# Single changes to a nanobody modelled against a DUF1902 domain-containing protein

The target was a DUF1902 domain-containing protein from Micromonosporaceae.

Target sequence: MSRAYRVIVTREDDAWLADVPDLPGTQTFARNLPSLDANVREAIALTEDLPEGAEVDLAISYEYRTGDA

Starting nanobody (VHH), numbered sequentially along the chain: QVQLQESGGGLVQAGGSLRLSCAVSGSVSSISLVGWYRQAPGKQREFVASILNNGSELYRDSVKGRFTISRDNAKNTVYLQMNSLKPEDTAVYYCNAETLPRGRSSPGDEYWGQGTQVTVSS

In silico complex, binder last:
């Protein structure tokens, strides 16, 4: 793969939230990290109009930020 | 049941490196992620890094680029390579594992190791 998507993860109450800075407006959330990863891959695939199934091979670089301290 | 055993902690000078190991045993096929948390005296336990079954990695922003999480599936062991250590990294490091949720709205079970002390001197 030529490069990874940078994904910023924050925590709010009992949810993990994700934002994809290189794809403005691409955001999602989940109640656990495995589901968040699946939702992120789906959101990127939709935004990039990728073929069905291509999202499993996406290279993603997750960064957890303490957004509120 | 899942059992977690940490090792690799110790005393190191600032700028040094340590590699933590978390050996996972028991019902390992049900685990959806393995990760690391840490707790310094007087502070709340905080997320450090985790690795999902599909290999996706998540890092706390203050350690990204310095720490690397990895997994050896043949040994059921997860590693945390800690480079460029700072005194602020001093804490007890805990291995954490979560199982797959039982139902769509149920959280999975959490398991914790006993912790391993990491001390970074200036």
């Amino acid at each position: 793969m030529s490069r990874a998507y940078r994904v910023i993860v924050t925590r709010e109450d009992d949810a993990w939230l994700a934002d994809v800075p290189d794809l403005p407006g691409t955001q999602t959330f989940a109640r656990n990290l495995p589901s968040l990863d699946a939702n992120v891959r789906e959101a990127i695939a939709l935004t990039e109009d990728l073929p069905e199934g291509a999202e499993v091979d996406l290279a993603i670089s997750y960064e957890y930020r303490t957004g509120d301290a | 049941q899942v059992q977690l055993q940490e090792s690799g902690g110790g005393l190191v000078q600032a700028g040094g490196s340590l590699r933590l190991s978390c050996a996972v045993s028991g019902s390992v096929s049900s685990i959806s992620l393995v990760g690391w948390y840490r707790q310094a005296p007087g502070k709340q336990r905080e997320f450090v890094a985790s690795i999902l079954n599909n290999g996706s990695e998540l890092y706390r922003d203050s350690v990204k680029g310095r720490f690397t999480i990895s997994r050896d599936n043949a040994k059921n062991t997860v590693y945390l390579q800690m480079n460029s250590l700072k005194p602020e990294d001093t804490a007890v490091y805990y291995c954490n594992a979560e199982t797959l949720p039982r139902g769509r709205s149920s959280p999975g079970d959490e398991y914790w190791g006993q912790g391993t002390q990491v001390t970074v001197s200036s």

All structures and binding outcomes described here were computed, and none was measured.

## 1. S56T

The S56T change in the binder's CDR2 was predicted to help binding. Serine had hydrogen-bonded to target D37 and R41 and rested against target Y62; threonine kept only the Y62 contact. Binder L58 also lost touch with target V9, E63 and Y64. These losses did not explain the gain, although a β-branched side chain may have suited the site. This variant became the template for the next change.

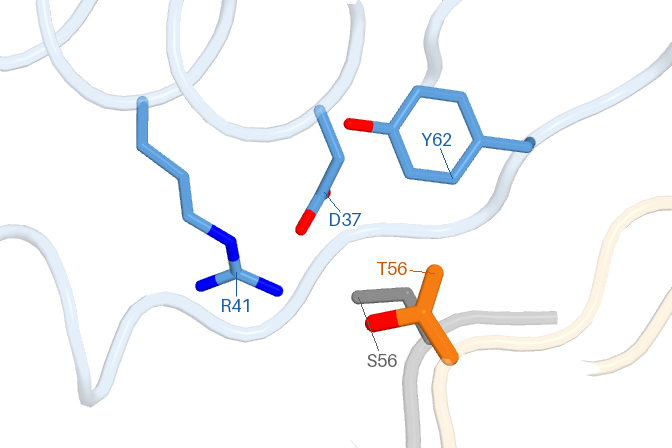
S56T with target D37, R41 and Y62, showing the old side chain in gray, the new one in orange and target residues in blue. Only one of the repeated predictions is pictured each time, with dashes for its possible hydrogen bonds; the description keeps to bonds found in a majority of the models.

## 2. L58I

Applied to this template, L58I in CDR2 was predicted to be highly beneficial for binding. Like leucine, isoleucine lay against target L33 and Y62, which belong to a helix and a strand, respectively. Binder S105 gained a backbone hydrogen bond to target R31. The contacts changed little for so large an effect, but isoleucine possibly fitted this hydrophobic patch more closely. The template now carried S56T and L58I.

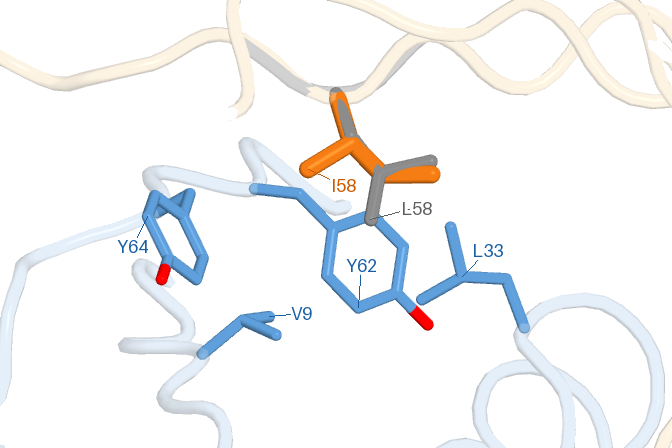
L58I with target V9, L33, Y62 and Y64.

## 3. Y59I

For the Y59I variant, altered in CDR2, predicted binding was on par with that of the template. Isoleucine preserved the main-chain hydrogen bond to target Y64 and added one to target Y62. Binder K64 lost its hydrogen bonds to target S61 and Y62, and binder S105 its bond to target R31. Position 59 bound through its backbone, which probably made the ring dispensable. The change was not kept.

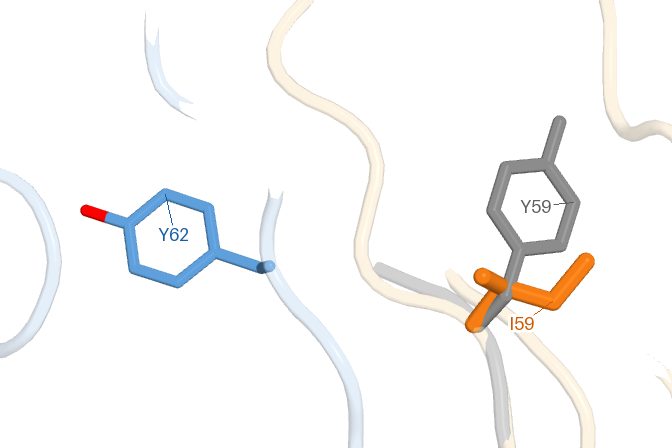
Y59I with target Y62.

## 4. E57T

With E57T in CDR2, predicted recognition of the target continued essentially unaltered. Glutamate and threonine both only grazed target Y62, so the negative charge appeared to contribute little. The template retained E57.

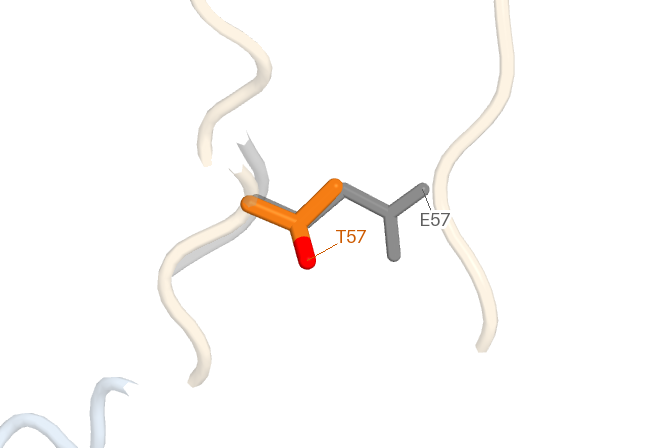
E57T, with no target residue near enough to be drawn.

## 5. R104P

R104P in CDR3 was assessed next, and the predicted verdict was neutral. Arginine had contacted S35 and N39 of the target helix, hydrogen-bonded to N39 and formed a salt bridge with target E42. Proline kept only the main-chain hydrogen bond to target R31, while binder S105 lost its own bond to that residue. The arginine's polar contacts thus seemed to add little, perhaps because water competed for them. The template was unchanged.

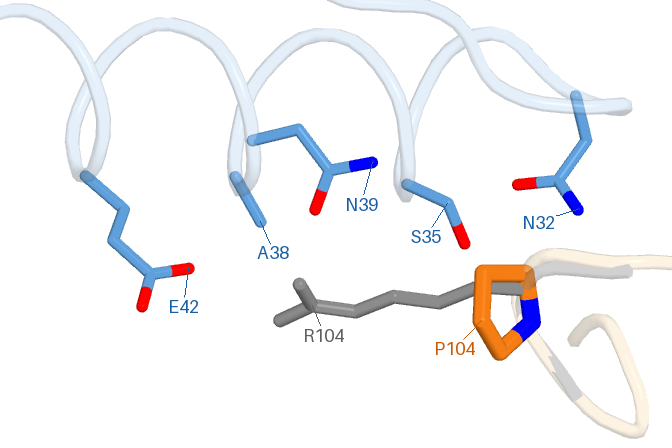
R104P with target N32, S35, A38, N39 and E42.

## 6. L52I

The L52I variant, altered in CDR2, was expected to bind worse than the template. Both isomers touched L33, P34 and D37 on the target helix. In CDR3, however, binder P101 lost contact with target N32, and binder R104 lost its bonds to target N39 and E42. Removing those R104 bonds had been tolerated in R104P, so the shape of the side chain at position 52 was a more plausible cause. Leucine was retained.

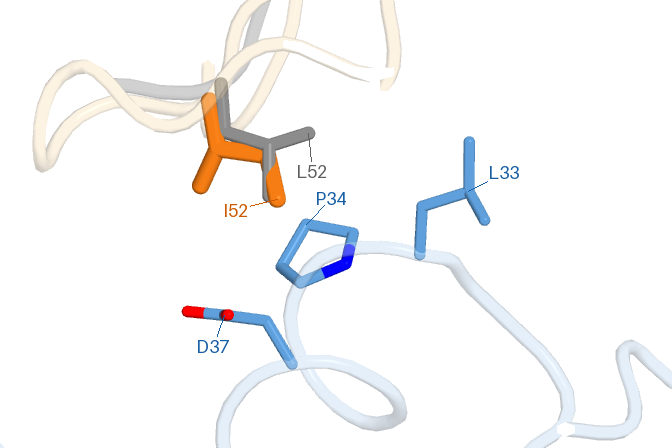
L52I with target L33, P34 and D37.

## 7. N54H

The N54H change in CDR2 was predicted to hurt binding severely. Asparagine had hydrogen-bonded to target D37, whereas histidine made no consistent contact with the target. Binder S105 also lost its bond to target R31. A compact amide is a good hydrogen-bond donor to a carboxylate, and the bulkier ring presumably could not reproduce its geometry. The change was discarded.

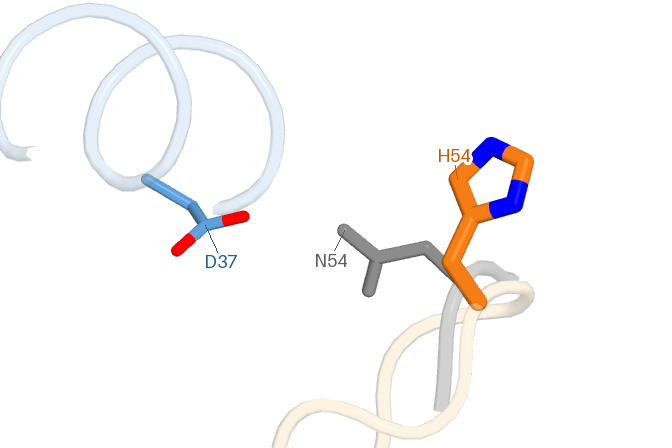
N54H with target D37.

## 8. L33Y

Applied to the binder's CDR1, L33Y was predicted to be detrimental to binding. Tyrosine met the same target residues as leucine, L33 and P34, but binder L52 no longer touched target P34. The aromatic ring may have been too large for this closely fitted nonpolar surface. The template kept its leucine.

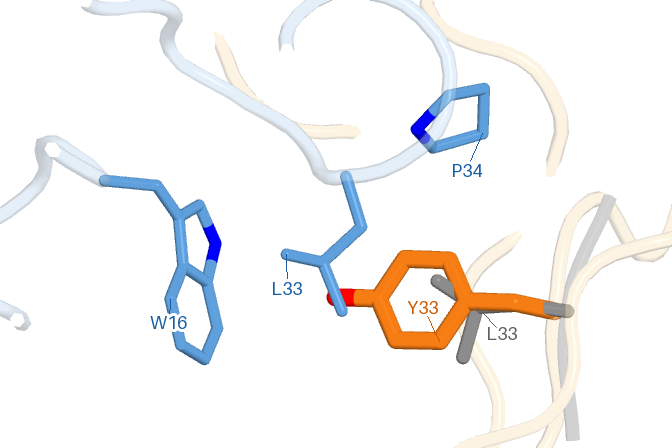
Binder L33Y with target W16, L33 and P34.

## 9. S105A

For the S105A variant, altered in CDR3, computed binding matched that of the template. The backbone hydrogen bond to target R31 disappeared, and alanine made no lasting contact. Binder P101 also parted from target N32, and binder R104 lost its bonds to target N39 and E42. That so much could be lost without a clear penalty suggested a minor role for these CDR3 contacts. The change was not adopted.

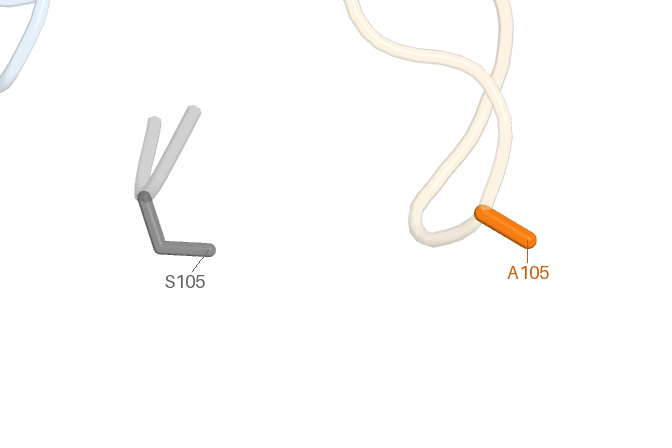
S105A, with the earlier binder superimposed on the new pose and no target residue within drawing range.

## 10. S32F

With S32F in CDR1, predicted recognition of the target deteriorated sharply. Serine had only brushed target P34. Phenylalanine reached target L33 and Y64, but the binder shifted on the target, losing the contact of its P101 with target N32 and the bonds of its R104 to target N39 and E42. The ring apparently found its new partners at the expense of the overall fit. Serine was retained.

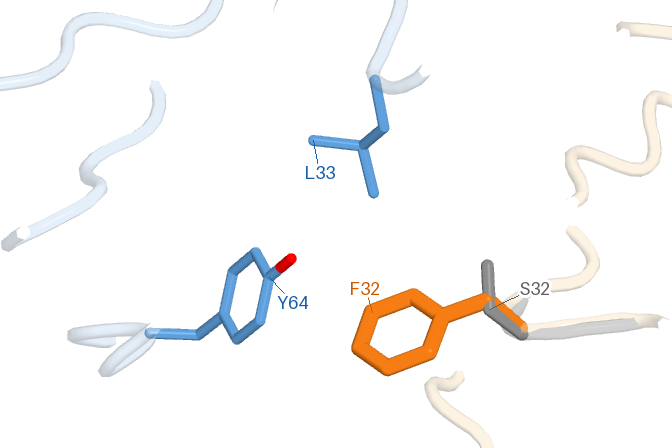
S32F with target L33 and Y64, the earlier binder being superimposed on the new pose.

## 11. N54K

N54K in CDR2 was evaluated, and the predicted verdict was a large loss. Asparagine had hydrogen-bonded to target D37, and lysine could in principle have paired with the same carboxylate. No reliable binding arrangement emerged, however, so its contacts could not be assigned. As with histidine, a larger side chain may not have fitted. The template kept N54.

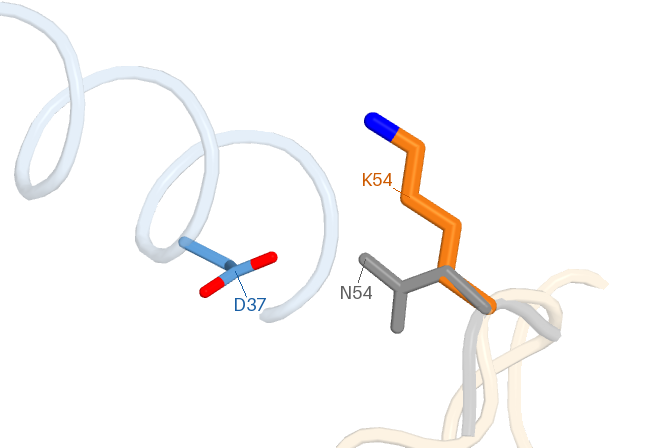
N54K with target D37, the variant being superimposed on the template's pose.

## 12. L52M

The L52M variant, altered in CDR2, was expected to bind less well than the template. Methionine kept leucine's contacts with target L33 and D37 but missed P34. Binder P101 and S105 also lost their contacts with target N32 and R31, respectively. Together with L52I, this suggested that hydrophobicity alone was insufficient and that leucine's particular branching matched the helix surface. The change was dropped.

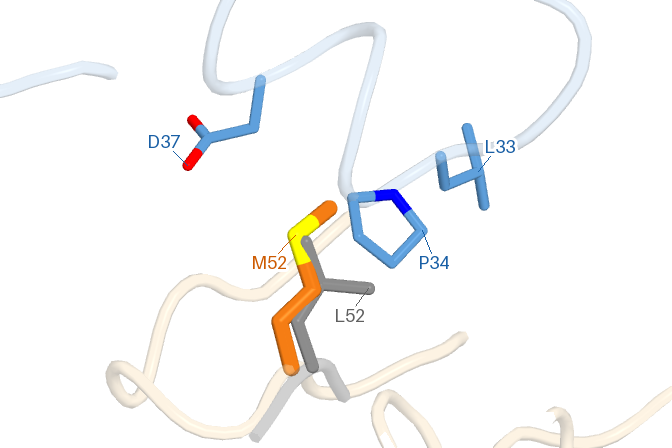
L52M with target L33, P34 and D37.

## 13. L33F

The L33F change in the binder's CDR1 was predicted to hurt binding. Phenylalanine maintained the contacts with target L33 and P34, while binder R104 and S105 lost bonds to target N39, E42 and R31. Because both aromatic replacements fared worse, ring size or shape was a likelier cause than the tyrosine hydroxyl. Leucine stayed in the template.

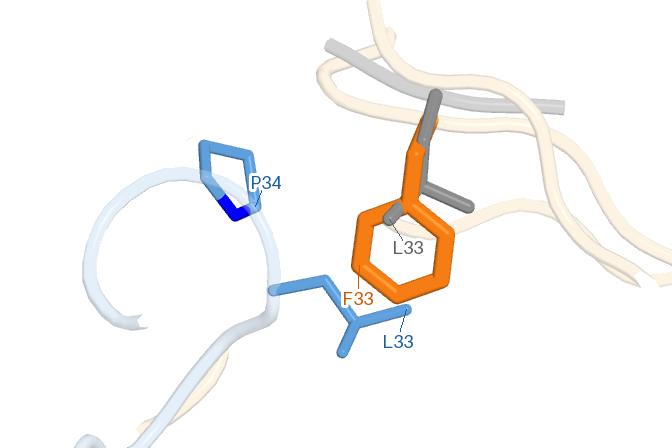
Binder L33F with target L33 and P34.

## 14. S105Q

Applied to CDR3, S105Q was predicted to be neutral for binding. Glutamine lost the backbone hydrogen bond that serine had made to target R31 and found no stable partner. Since a small nonpolar residue and a longer polar one gave the same outcome, this side chain appeared to matter little. The template was unchanged.

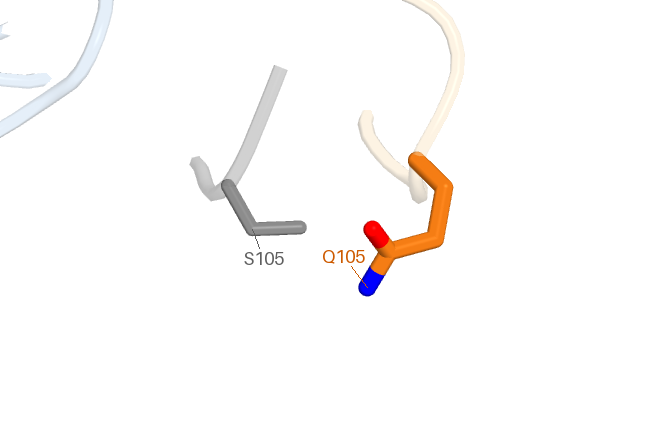
S105Q, with the earlier binder superimposed on the new pose and no target residue close enough to show.

## 15. R104K

For the R104K variant, altered in CDR3, predicted binding was comparable to the template's. Lysine preserved the positive charge but held none of arginine's contacts with target R31, S35, N39 or E42. This agreed with R104P in suggesting that the salt bridge was dispensable. The change was not carried forward.

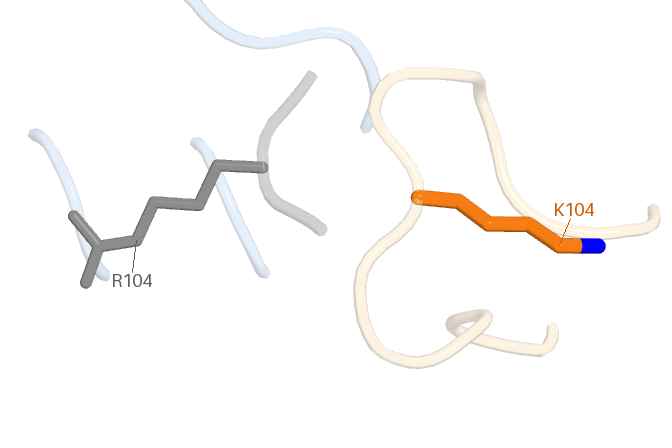
R104K, with the earlier binder superimposed on the new pose and no target residue near enough to appear.

## 16. T56V

With T56V in CDR2, predicted recognition of the target remained about the same. Threonine in the current template lay against target D37 and Y62, and valine did likewise, although binder R104 lost its bonds to target N39 and E42. Valine has nearly the shape of threonine but no hydroxyl, which suggested that the earlier gain over serine came from branching and packing. Threonine was retained.

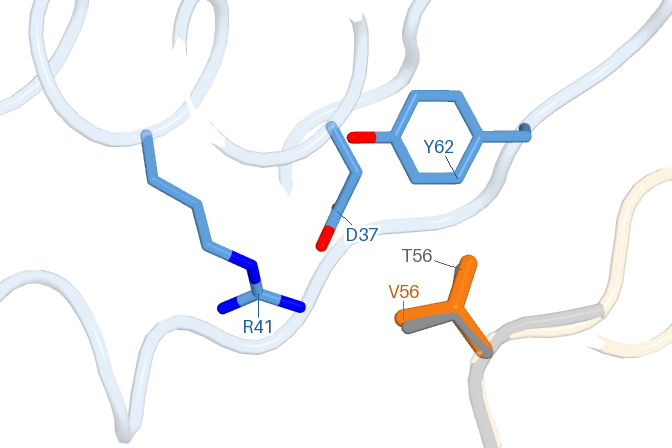
T56V with target D37, R41 and Y62.

## 17. N54R

N54R in CDR2 was assessed, and the predicted verdict was a substantial loss. Arginine replaced asparagine's hydrogen bond to target D37 with a salt bridge and hydrogen-bonded to the backbone of target V56. Binder T56 gained a hydrogen bond to target D37, while binder S105 lost its bond to target R31. The arginine also pressed against target R41, bringing like charges together. Repulsion may have contributed, but excess size was a feature shared by all the replacements at this position. The change was rejected.

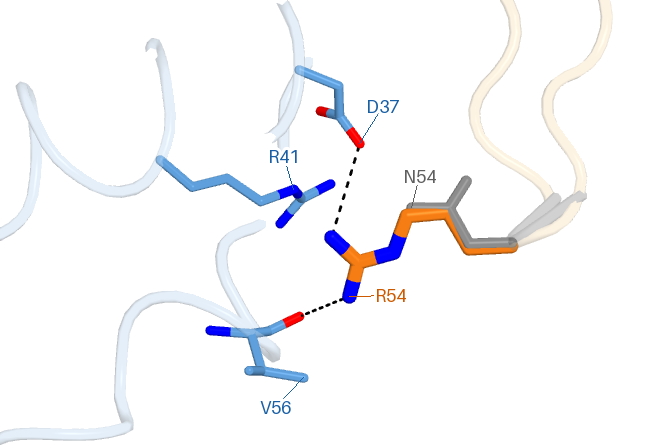
N54R with target D37, R41 and V56.

## 18. I58R

The I58R variant, altered in CDR2, was expected to bind far worse than the template. Isoleucine had sat against target L33 and Y62, whereas the arginine variant could not be placed on the target with confidence. A long, charged side chain was presumably incompatible with this hydrophobic patch. Isoleucine was retained.

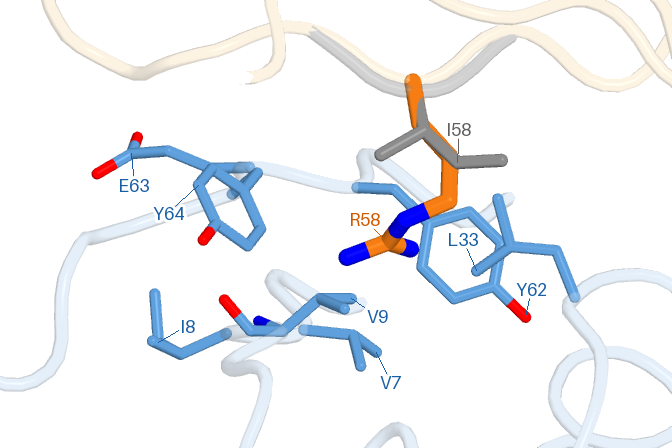
I58R with target V7, I8, V9, L33, Y62, E63 and Y64, the variant being superimposed on the template's pose.

## Final design and requirements of the target

The best design combined S56T and L58I. It was predicted to bind far better than the starting nanobody, and its modelled interface was of moderate confidence.

Final sequence: QVQLQESGGGLVQAGGSLRLSCAVSGSVSSISLVGWYRQAPGKQREFVASILNNGTEIYRDSVKGRFTISRDNAKNTVYLQMNSLKPEDTAVYYCNAETLPRGRSSPGDEYWGQGTQVTVSS

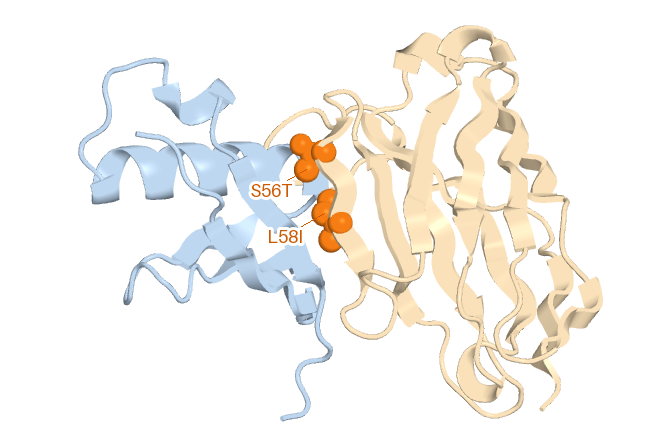
The final complex, with the target in pale blue, the binder in pale orange and the side chains that differ from the start as orange spheres.

The predictions favored closely fitting, moderately sized side chains against the target's helix (L33, P34 and D37) and the adjacent strand (Y62). Leucine was preferred at binder positions 33 and 52, isoleucine at 58, and a small β-branched residue, threonine or valine, at 56. At binder position 54, asparagine hydrogen-bonded to target D37 and was strongly preferred over every alternative tried.

The modelled interface also included main-chain hydrogen bonds from binder Y59 and D61 to target Y64, along with further framework contacts from binder F47, R60 and K64. These framework residues, including D61, were not varied, so their side-chain requirements remained unknown. Binder positions 57, 59, 104 and 105 tolerated the replacements tested, and the R104 salt bridge to target E42 brought no clear predicted benefit.

The predictions disfavored aromatic rings at binder positions 32 and 33, isoleucine or methionine at 52, larger or positively charged residues at 54, and arginine at 58. Overall, they favored shape matching in CDR1 and CDR2, with the asparagine bond to target D37 preserved, over added bulk or charge.